# Side-chain swaps in an antibody Fv modelled against Prophage PssSM-03

The target is a protein of Prophage PssSM-03, from Gammaproteobacteria.

Target sequence: MSTVFDMDLFLTGVLTGSHTTRQRHLRQAKAIQTAIAERWQRDNPWTWQRKHLSWFLNHHLNQHTQSTRYYYLLTMQLLTRRLGKSWQFNL

Starting Fv, numbered sequentially along each chain: VH: EVQLVESGAEVKKPGSSVKVSCKASGGTFRRYAYSWVRQAPGQGLEWMGRITPRLGYIRYAQKFQGRVTITADESTSTAYMELSSLRSEDTAVYYCARSPSPGSHYALAYWGQGTTVTVSS VL: QSALTQPASVSGSLGQSVTISCTGTSSDTIAWDAVSWYQQHPGKAPNLMIYDDKRPSGVSNRFSGSKSGNTASLTISGLQAEDEADYYCSSIDSSLRTVFGGGTKLTVL

The predicted pose of the binder on its target:
């Protein structure tokens, strides 16, 4: 069984806020996972580096609005916390 | 040994469709990326799209969006490319190509023999 | 019109070195860490020579790739007659679509 890494399970301990907010973060985390897996062939967040998330925000989303990119930045902060990293990103 | 065997040459009328197959062997089919690249007579290489079966991703070149459909059948280890609304400019050799490894999907390490599609006006 | 520009032709003498360039229009759109190079002899499918910083098994170490800014280069040292072919660079854009350069015809003198 070759399956994509389970993002739901990965984020269980760090999702907070309303049900709607948690669902947005999960959908956005899966969108990030999808993009990084396609670009870098790494669907497992434990193998990600800061450059993968920076690429997603600043190059992959380069034609999206600043508001959309801001909400993805919030989700990236959750991912970084779950990974135990201190990575910082700027819009 | 990695081998990609494409279906035979086709002669088509304008307005019709063509579907080219690419049977892959050597390695686990779903773990690689498969691209379709065409080359018109005397012209350069033109990428049409890519499918990544394990991840479920399909990416098309903008020029072919709406006319090309790329699929894969894991049970037969076969990738397919279908091009619709054919015109004389679609006359070309159509190649399938496979990535070198599960960790590198953009390079095209193994190529089929090419399928000549002729669209006669 | 391609996002990757190659010279139409280059030439070199037997035993010498030649460099084929592949230049983008903006570093923000091309993944310069995912460049690959292909050799194509007439009537044959392309053959992968370099991808990223690697040479596939069976490719001579006379072939090497490099990059700087928005330019990637293929260097072929110790030119041999069989190196006479068309050469293509390739990478991906920010939307993960593949781009090929227009190709370079190498003539060995």
């Amino acid at each position: 069984m070759s399956t994509v890494f389970d993002m739901d399970l990965f984020l269980t301990g760090v999702l907070t806020g309303s049900h709607t907010t948690r669902q947005r973060h999960l959908r956005q985390a899966k969108a990030i996972q999808t993009a990084i897996a396609e670009r870098w062939q790494r669907d497992n967040p434990w193998t990600w580096q800061r450059k993968h998330l920076s690429w997603f925000l600043n190059h992959h989303l380069n034609q999206h609005t600043q508001s959309t990119r801001y909400y993805y930045l919030l989700t990236m902060q959750l991912l970084t916390r779950r990974l135990g990293k201190s990575w910082q990103f700027n819009l | 040994e990695v081998q990609l065997v494409e279906s035979g040459a086709e002669v088509k009328k304008p307005g019709s469709s063509v579907k080219v197959s690419c049977k892959a062997s050597g390695g686990t089919f779903r773990r690689y990326a498969y691209s379709w690249v065409r080359q018109a007579p005397g012209q350069g290489l033109e990428w049409m799209g890519r499918i990544t079966p394990r991840l479920g991703y399909i990416r098309y070149a903008q020029k072919f969006q709406g006319r090309v459909t790329i699929t894969a059948d894991e049970s037969t280890s076969t990738a397919y490319m279908e091009l619709s609304s054919l015109r004389s400019e679609d006359t070309a050799v159509y190649y399938c190509a496979r990535s070198p490894s599960p960790g590198s999907h953009y390079a095209l390490a193994y190529w089929g023999q090419g399928t000549t599609v002729t669209v006669s006006s | 019109q391609s996002a990757l520009t190659q010279p139409a032709s280059v030439s070199g003498s037997l035993g010498q070195s030649v460099t084929i360039s592949c230049t983008g229009t903006s570093s923000d759109t091309i993944a310069w860490d995912a460049v690959s190079w292909y050799q194509q002899h007439p009537g044959k499918a392309p053959n992968l020579m370099i991808y990223d910083d690697k040479r596939p098994s069976g490719v001579s170490n006379r072939f090497s790739g490099s990059k700087s800014g928005n330019t990637a280069s293929l260097t072929i040292s110790g030119l041999q007659a069989e190196d006479e072919a068309d050469y293509y660079c390739s990478s991906i854009d920010s939307s993960l679509r593949t781009v090929f350069g227009g190709g370079t015809k190498l003539t060995v003198l």

All structures and binding effects described here are computed predictions, not measurements.

## Mutant 1

Heavy-chain R30S/S104V and light-chain L96R are applied to the starting Fv, the initial reference. Heavy-chain Arg30 hydrogen-bonds to the backbone of target Ser2, heavy-chain Ser104 grazes target Gln41, and light-chain Leu96 rests against target Glu38, Arg39 and Trp55.

The predicted effect is negative. No reliable pose emerges, although an arginine placed beside target Arg39 would plausibly be repelled.

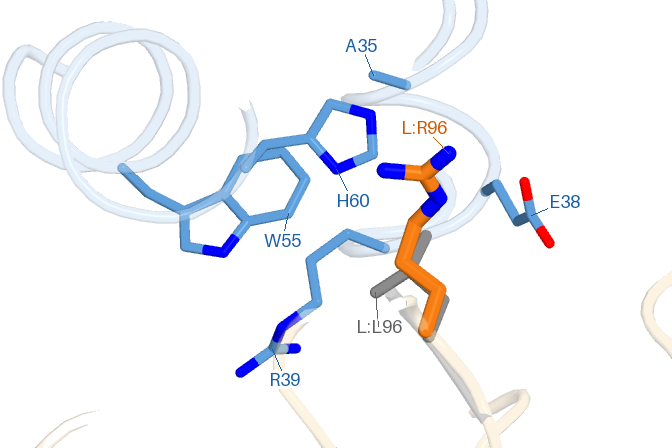
Light-chain L96R overlaid on the reference pose near target Glu38, Arg39 and Trp55, with the old side chain gray, the new one orange and target residues blue. These views use one predicted model apiece and draw its polar contacts as dashes; the text follows the consensus of the predictions, so the two can differ.

## Mutant 2

Heavy-chain R54K replaces an arginine salt-bridged to target Asp43, while light-chain I92Y replaces an isoleucine lying against target Arg39.

The mutant scores below the reference, and its placement is uncertain. Lysine keeps the charge but lacks arginine's broad hydrogen-bonding group, and tyrosine is bulkier than isoleucine, so either swap could be responsible.

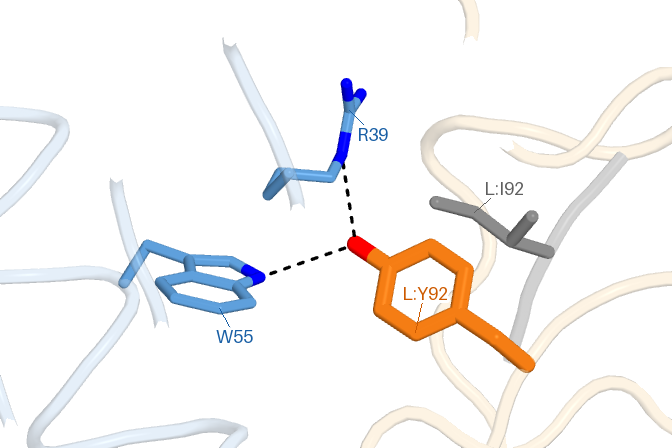
Light-chain I92Y with target Arg39 and Trp55.

## Mutant 3

Heavy-chain R54K/H105Y accompanies light-chain A34D. In the reference, heavy-chain Arg54 pairs with target Asp43, heavy-chain His105 leans on target Gln41, and light-chain Ala34 just reaches target Arg39.

Together the swaps are predicted to diminish binding. The new contacts cannot be assigned, but the recurrence of R54K casts some suspicion on the lysine.

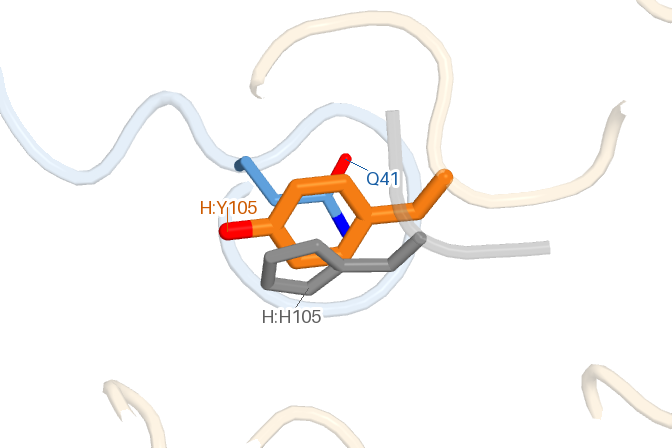
Heavy-chain H105Y beside target Gln41.

## Mutant 4

Heavy-chain L55Y and light-chain L96Y turn leucines into tyrosines. The first leucine contacts target Ala37, the second target Glu38, Arg39 and Trp55.

This pair scores below the reference and yields no dependable bound structure. One or both sites may accommodate a compact, branched side chain more readily than a long, rigid ring.

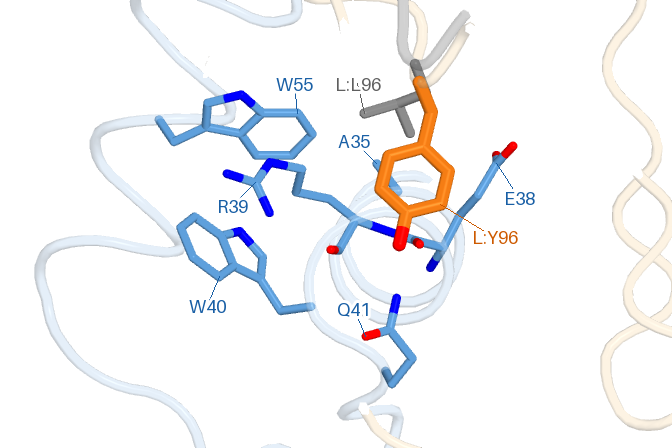
Light-chain L96Y overlaid on the reference pose, among target Ala35, Glu38, Arg39 and Trp55.

## Mutant 5

Heavy-chain R31S/R50H is combined with light-chain A31Q. Heavy-chain Arg31 has no stable partner, heavy-chain Arg50 forms a salt bridge with target Glu38, and light-chain Ala31 brushes target Arg39.

Predicted binding is essentially unchanged, and the reference stays. Heavy-chain Ser31 grazes target Gln41 and heavy-chain His50 makes no lasting contact, while light-chain Gln31 hydrogen-bonds to target Arg39 and Trp55. Hydrogen bonds from heavy-chain Tyr106 to target Arg39 and from light-chain Ser94 to target His60 disappear. The glutamine's gains may offset these losses and the missing salt bridge.

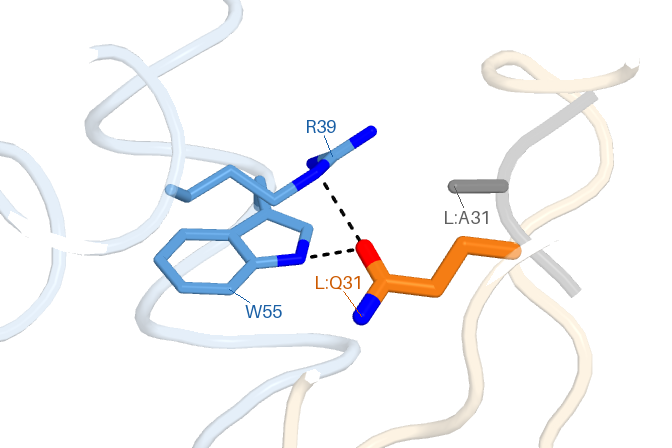
Light-chain A31Q with target Arg39 and Trp55.

## Mutant 6

Heavy-chain R54K/S104L alters the arginine paired with target Asp43 and the serine at the edge of target Gln41.

The predicted effect is negative, with the binding geometry unresolved. R54K has now fared poorly with different partners, suggesting that positive charge alone cannot stand in for arginine, though the added leucine may also contribute.

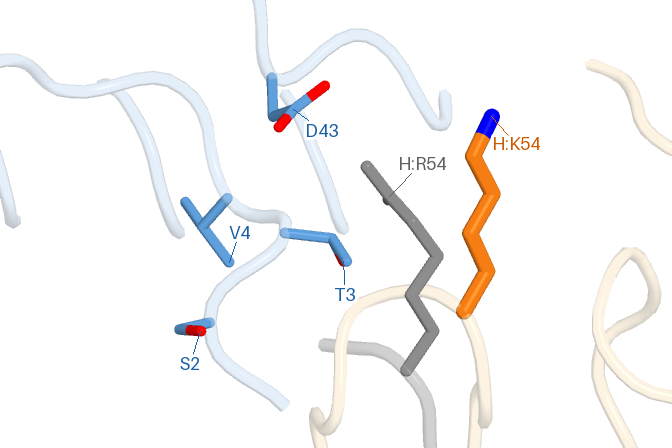
Heavy-chain R54K near target Ser2, Thr3, Val4 and Asp43.

## Mutant 7

Heavy-chain R59L/G103A comes with light-chain S94T. Heavy-chain Arg59 lies along target Glu38 in a salt bridge, heavy-chain Gly103 skims target Trp40 and Gln41, and the backbone of light-chain Ser94 hydrogen-bonds to target His60.

These swaps are predicted to diminish binding. No trustworthy pose is available, but leucine cannot pair with a carboxylate, making the forfeited salt bridge a reasonable suspect.

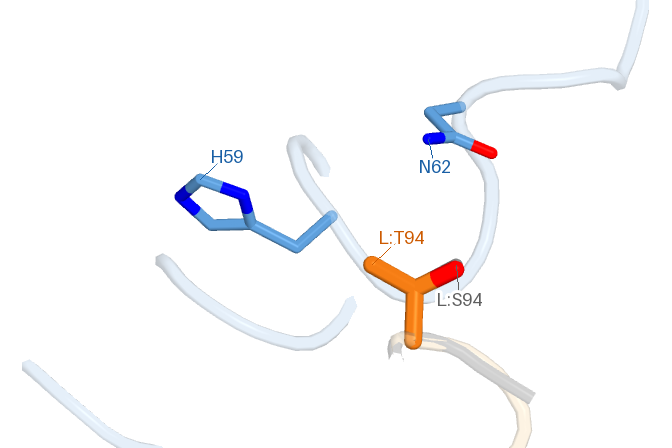
Light-chain S94T overlaid on the reference pose, beside target His59 and Asn62.

## Mutant 8

Heavy-chain R31Q, at a position without a steady partner, joins light-chain D33E/L96M. Light-chain Asp33 forms a salt bridge with target Arg39, and light-chain Leu96 sits against target Glu38, Arg39 and Trp55.

The combination scores below the reference and cannot be placed with confidence. Both light-chain swaps preserve chemical character while lengthening the side chain, so the fit around target Arg39 may depend on exact reach and shape.

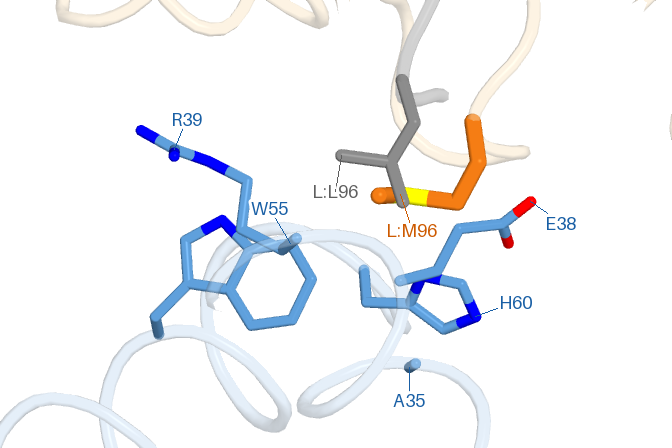
Light-chain L96M among target Ala35, Glu38, Arg39, Trp55 and His60.

## Mutant 9

Heavy-chain R54E/S104G reverses the charge facing target Asp43 and removes a small side chain that lightly touches target Gln41.

The predicted effect is negative. The mutant's contacts remain uncertain, but glutamate would be expected to repel the target aspartate, and glycine could loosen the heavy-chain CDR3 loop.

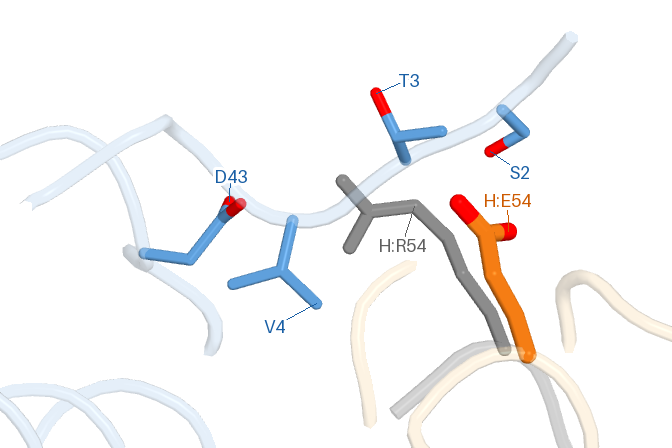
Heavy-chain R54E overlaid on the reference pose, near target Ser2, Thr3, Val4 and Asp43.

## Mutant 10

Heavy-chain R50Y/Y57F is paired with light-chain D28N. Heavy-chain Arg50 bridges to target Glu38, while heavy-chain Tyr57 covers target Thr34, Ala37 and Glu38 and hydrogen-bonds to the threonine's backbone. Light-chain Asp28 only grazes target His59.

The mutant scores above the reference and replaces it. Heavy-chain Tyr50 lies against target Glu38 and hydrogen-bonds to it, heavy-chain Phe57 keeps the ring's packing without its hydrogen bond, and light-chain Asn28 bonds through its backbone to target Asn62. Heavy-chain Leu55 also reaches target Gln41, whereas heavy-chain Tyr106 loses its bond to the target Arg39 backbone. The hydroxyl at heavy-chain position 57 appears dispensable, but no single swap can be credited.

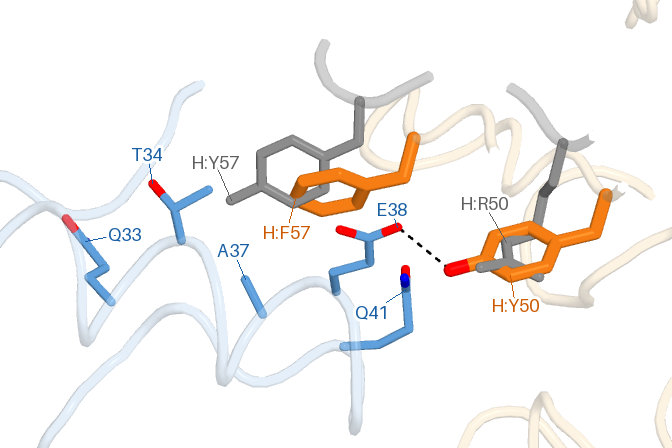
Heavy-chain R50Y/Y57F with target Thr34, Ala37, Glu38 and Gln41.

## Mutant 11

Heavy-chain Y50R/F57V restores arginine in place of the tyrosine bonded to target Glu38 and shrinks the side chain covering target Thr34, Ala37 and Glu38.

The pair is predicted to boost binding and is carried forward. Heavy-chain Arg50 regains its salt bridge to target Glu38, which heavy-chain Val57 also touches. Heavy-chain Leu55 trades target Gln41 for Glu38, and heavy-chain Arg54 adds packing with target Ser2 and a hydrogen bond to the target Thr3 backbone. Restored charge pairing may help, and the smaller valine may let the loop settle more closely.

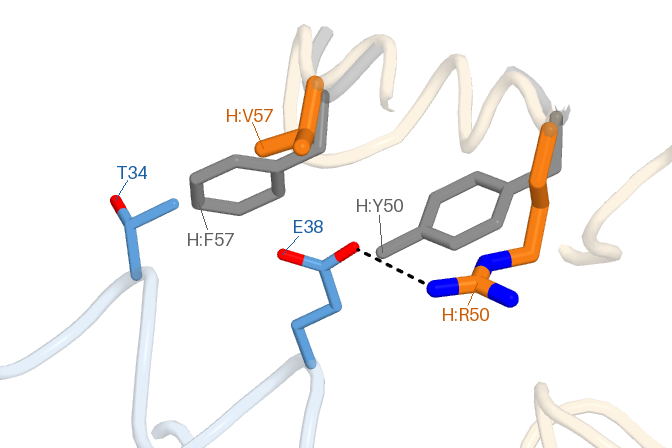
Heavy-chain Y50R/F57V near target Thr34 and Glu38, with the previous binder overlaid on the new pose.

## Mutant 12

Heavy-chain R31T/V57D/S104T changes the valine resting on target Glu38, along with an arginine and a serine that brush target Met1 and Gln41, respectively.

The predicted effect is strongly negative, and no convincing pose is found. Aspartate would put a negative charge next to target Glu38, a likely penalty at a position where uncharged side chains have been accommodated.

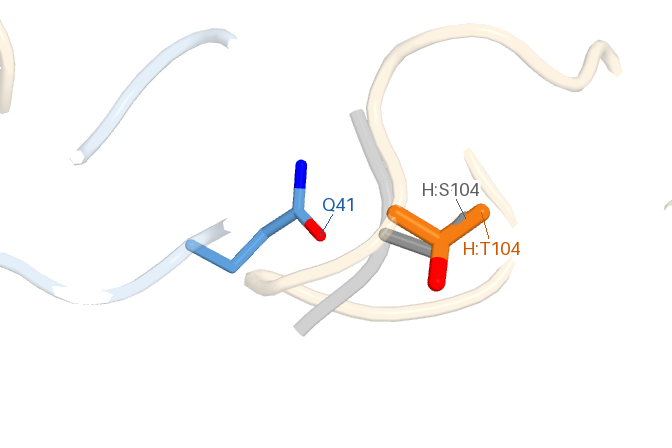
Heavy-chain S104T overlaid on the reference pose, beside target Gln41.

## Mutant 13

Heavy-chain R54Y/H105I is joined by light-chain I92Y. Heavy-chain Arg54 pairs with target Asp43, touches target Ser2 and bonds to the backbones of target Met1 and Thr3. Heavy-chain His105 contacts target Gln41, and light-chain Ile92 contacts target Arg39.

The mutant scores below the reference. Heavy-chain Tyr54 offers only a hydrogen bond to target Asp43, heavy-chain Ile105 meets target Glu38, and light-chain Tyr92 hydrogen-bonds to target Arg39 and Trp55. Light-chain Leu96 loses its packing with target Glu38 and Arg39. The new hydrogen bonds apparently do not repay the loss of this packing and of the arginine's network.

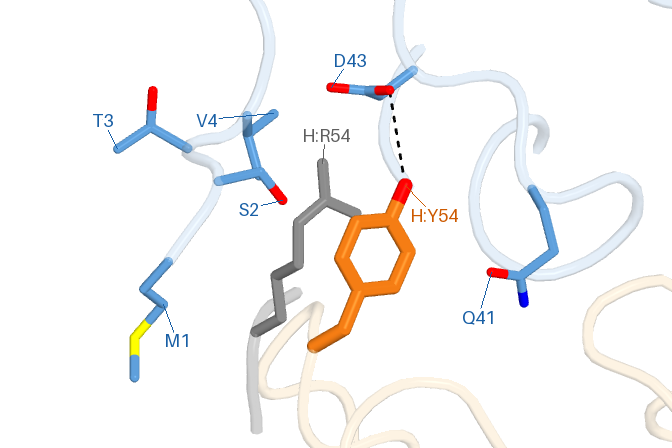
Heavy-chain R54Y with target Met1, Ser2, Thr3 and Asp43.

## Mutant 14

Heavy-chain R31N/Y32S accompanies light-chain I92E. Heavy-chain Arg31 skims target Met1, heavy-chain Tyr32 has no persistent target contact, and light-chain Ile92 lies against target Arg39.

The swaps are predicted to diminish binding sharply, leaving no reliable structure to explain why. Glutamate might seem a natural partner for target Arg39, but this position may favor nonpolar packing. Removing the tyrosine could also disturb its own loop.

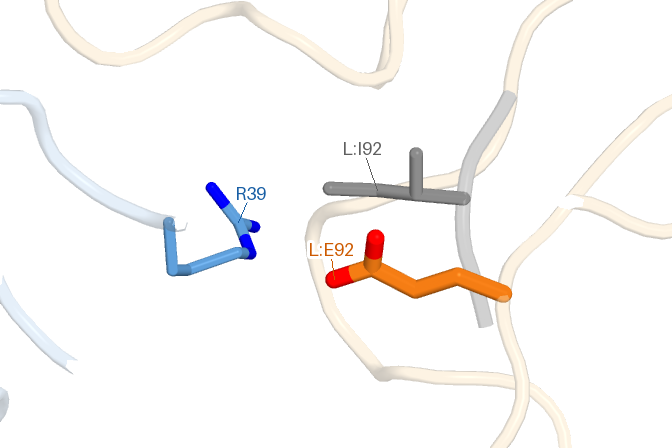
Light-chain I92E beside target Arg39.

## Mutant 15

Light-chain A34D/I92T replaces an alanine with no stable target contact in this reference and the isoleucine resting on target Arg39.

The predicted effect is negative. In a shifted pose, light-chain Asp34 forms a salt bridge with target Arg39, and light-chain Thr92 hydrogen-bonds to target His59. Light-chain Trp32 gains packing with target Asn58 and His59, but light-chain Leu96 leaves target Arg39 and heavy-chain His105 leaves target Gln41. The added polar contacts may come at the cost of a better overall fit.

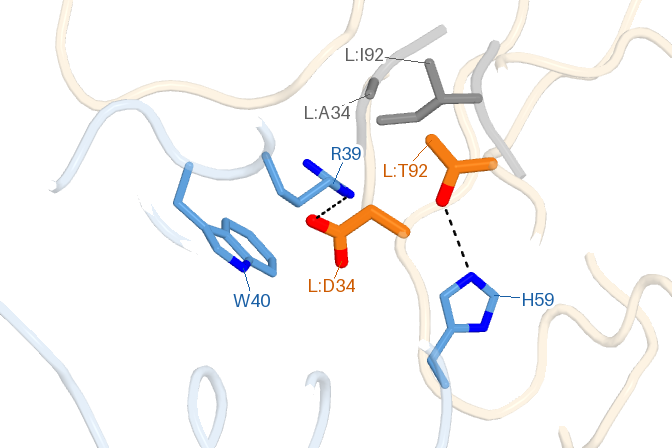
Light-chain A34D/I92T with target Arg39, Trp40 and His59.

## Mutant 16

Heavy-chain P102N/H105Y alters the loop facing target Gln41, which the proline grazes and the histidine rests against.

This mutant is predicted to boost binding and becomes the reference. Heavy-chain Asn102 still only brushes target Gln41, but heavy-chain Tyr105 spans target Glu38 and Gln41, and the backbones of heavy-chain Gly103 and Ser104 now hydrogen-bond to that glutamine. Heavy-chain Arg54 gains packing with target Met1, while heavy-chain Val57 loses target Glu38. Removing proline may free the backbone as the larger ring extends the packing. H105Y also appeared in the lower-scoring mutant 3, so the accompanying swaps evidently matter.

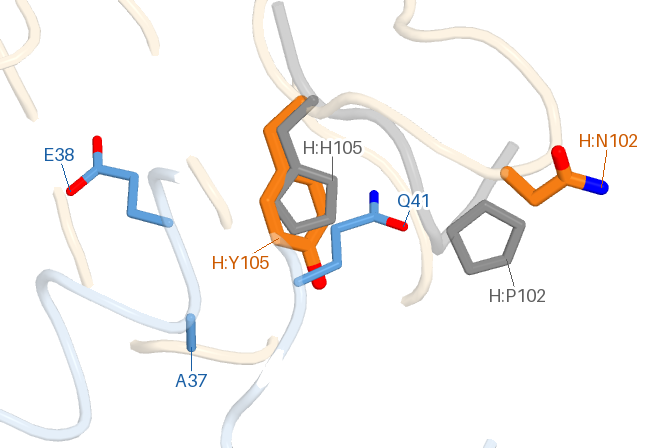
Heavy-chain P102N/H105Y with target Ala37, Glu38 and Gln41.

## Mutant 17

Heavy-chain L55Y/Y105L exchanges the leucine on target Ala37 and Glu38 with the tyrosine on target Glu38 and Gln41.

The mutant scores far below the reference. Heavy-chain Tyr55 contacts target Val4 and Ala37, heavy-chain Leu105 keeps its predecessor's partners, and heavy-chain Tyr106 gains packing. However, heavy-chain Ser104 loses its bond to target Gln41, and packing lapses between heavy-chain Arg59 and target Glu38 and between light-chain Ile92 and target Arg39. A ring at heavy-chain position 55 may disturb the fit, consistent with mutant 4, though the contacts do not fully explain so large a drop.

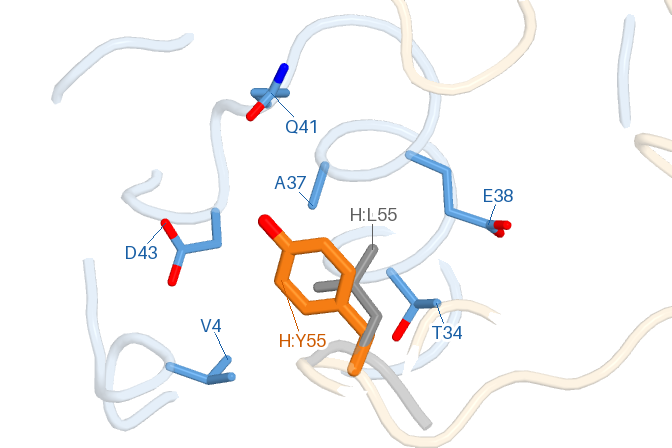
Heavy-chain L55Y among target Val4, Ala37, Glu38 and Gln41.

## Mutant 18

Heavy-chain S104E is combined with light-chain S95D/L96F. Heavy-chain Ser104 bonds through its backbone to target Gln41, light-chain Ser95 grazes target His60, and light-chain Leu96 nestles among target Ala35, Glu38, Arg39, Trp55 and His60.

The predicted effect is strongly negative. Heavy-chain Glu104 gives up the backbone bond for a salt bridge with target Arg39, light-chain Asp95 finds no steady partner, and light-chain Phe96 keeps the leucine's neighbors. Heavy-chain Arg59 and light-chain Ile92 again lose their packing, and light-chain Ser94 loses its bond to the target His59 backbone. The new charge pair or the larger ring may unsettle the surrounding interface.

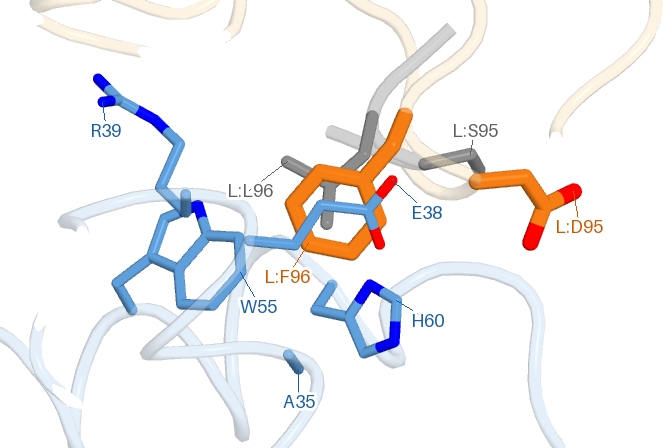
Light-chain S95D/L96F among target Ala35, Glu38, Arg39, Trp55 and His60.

## The best design and what the target favors

Mutant 16 is the best design overall, with predicted binding far above that of the start and a confidently modelled interface. It carries heavy-chain Y57V/P102N/H105Y and light-chain D28N.

Final sequence: VH: EVQLVESGAEVKKPGSSVKVSCKASGGTFRRYAYSWVRQAPGQGLEWMGRITPRLGVIRYAQKFQGRVTITADESTSTAYMELSSLRSEDTAVYYCARSPSNGSYYALAYWGQGTTVTVSS VL: QSALTQPASVSGSLGQSVTISCTGTSSNTIAWDAVSWYQQHPGKAPNLMIYDDKRPSGVSNRFSGSKSGNTASLTISGLQAEDEADYYCSSIDSSLRTVFGGGTKLTVL

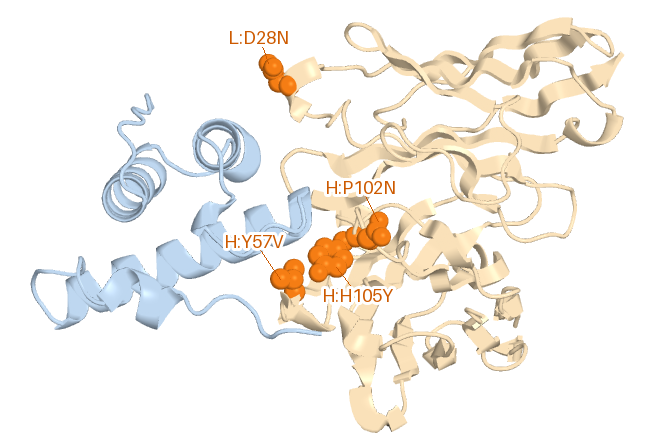
The final complex, with the target pale blue, the binder pale orange and side chains that differ from the start as orange spheres.

The predictions favor complementary charges at specific sites: heavy-chain Arg50 and Arg59 at target Glu38, heavy-chain Arg54 at target Asp43, and light-chain Asp33 at target Arg39. Heavy-chain position 50 shows some tolerance, whereas every mutant lacking heavy-chain Arg54 scores lower.

Around these pairs, the models prefer compact aliphatic side chains. Heavy-chain Leu55 and Val57 lie along the target helix bearing Thr34, Ala37 and Glu38, while light-chain Ile92 and Leu96 meet target Arg39. Target Gln41 is best served by heavy-chain Tyr105 and the backbones of heavy-chain Gly103 and Ser104. Light-chain Ser94 supplies a small polar partner for target His59, His60 and Asn62.

The predictions disfavor aromatic rings at heavy-chain position 55 and light-chain positions 92 and 96, acids facing target Glu38 or Asp43, and extra salt bridges to target Arg39 that sacrifice packing. Because every mutant combines swaps, these preferences for individual positions remain inferences.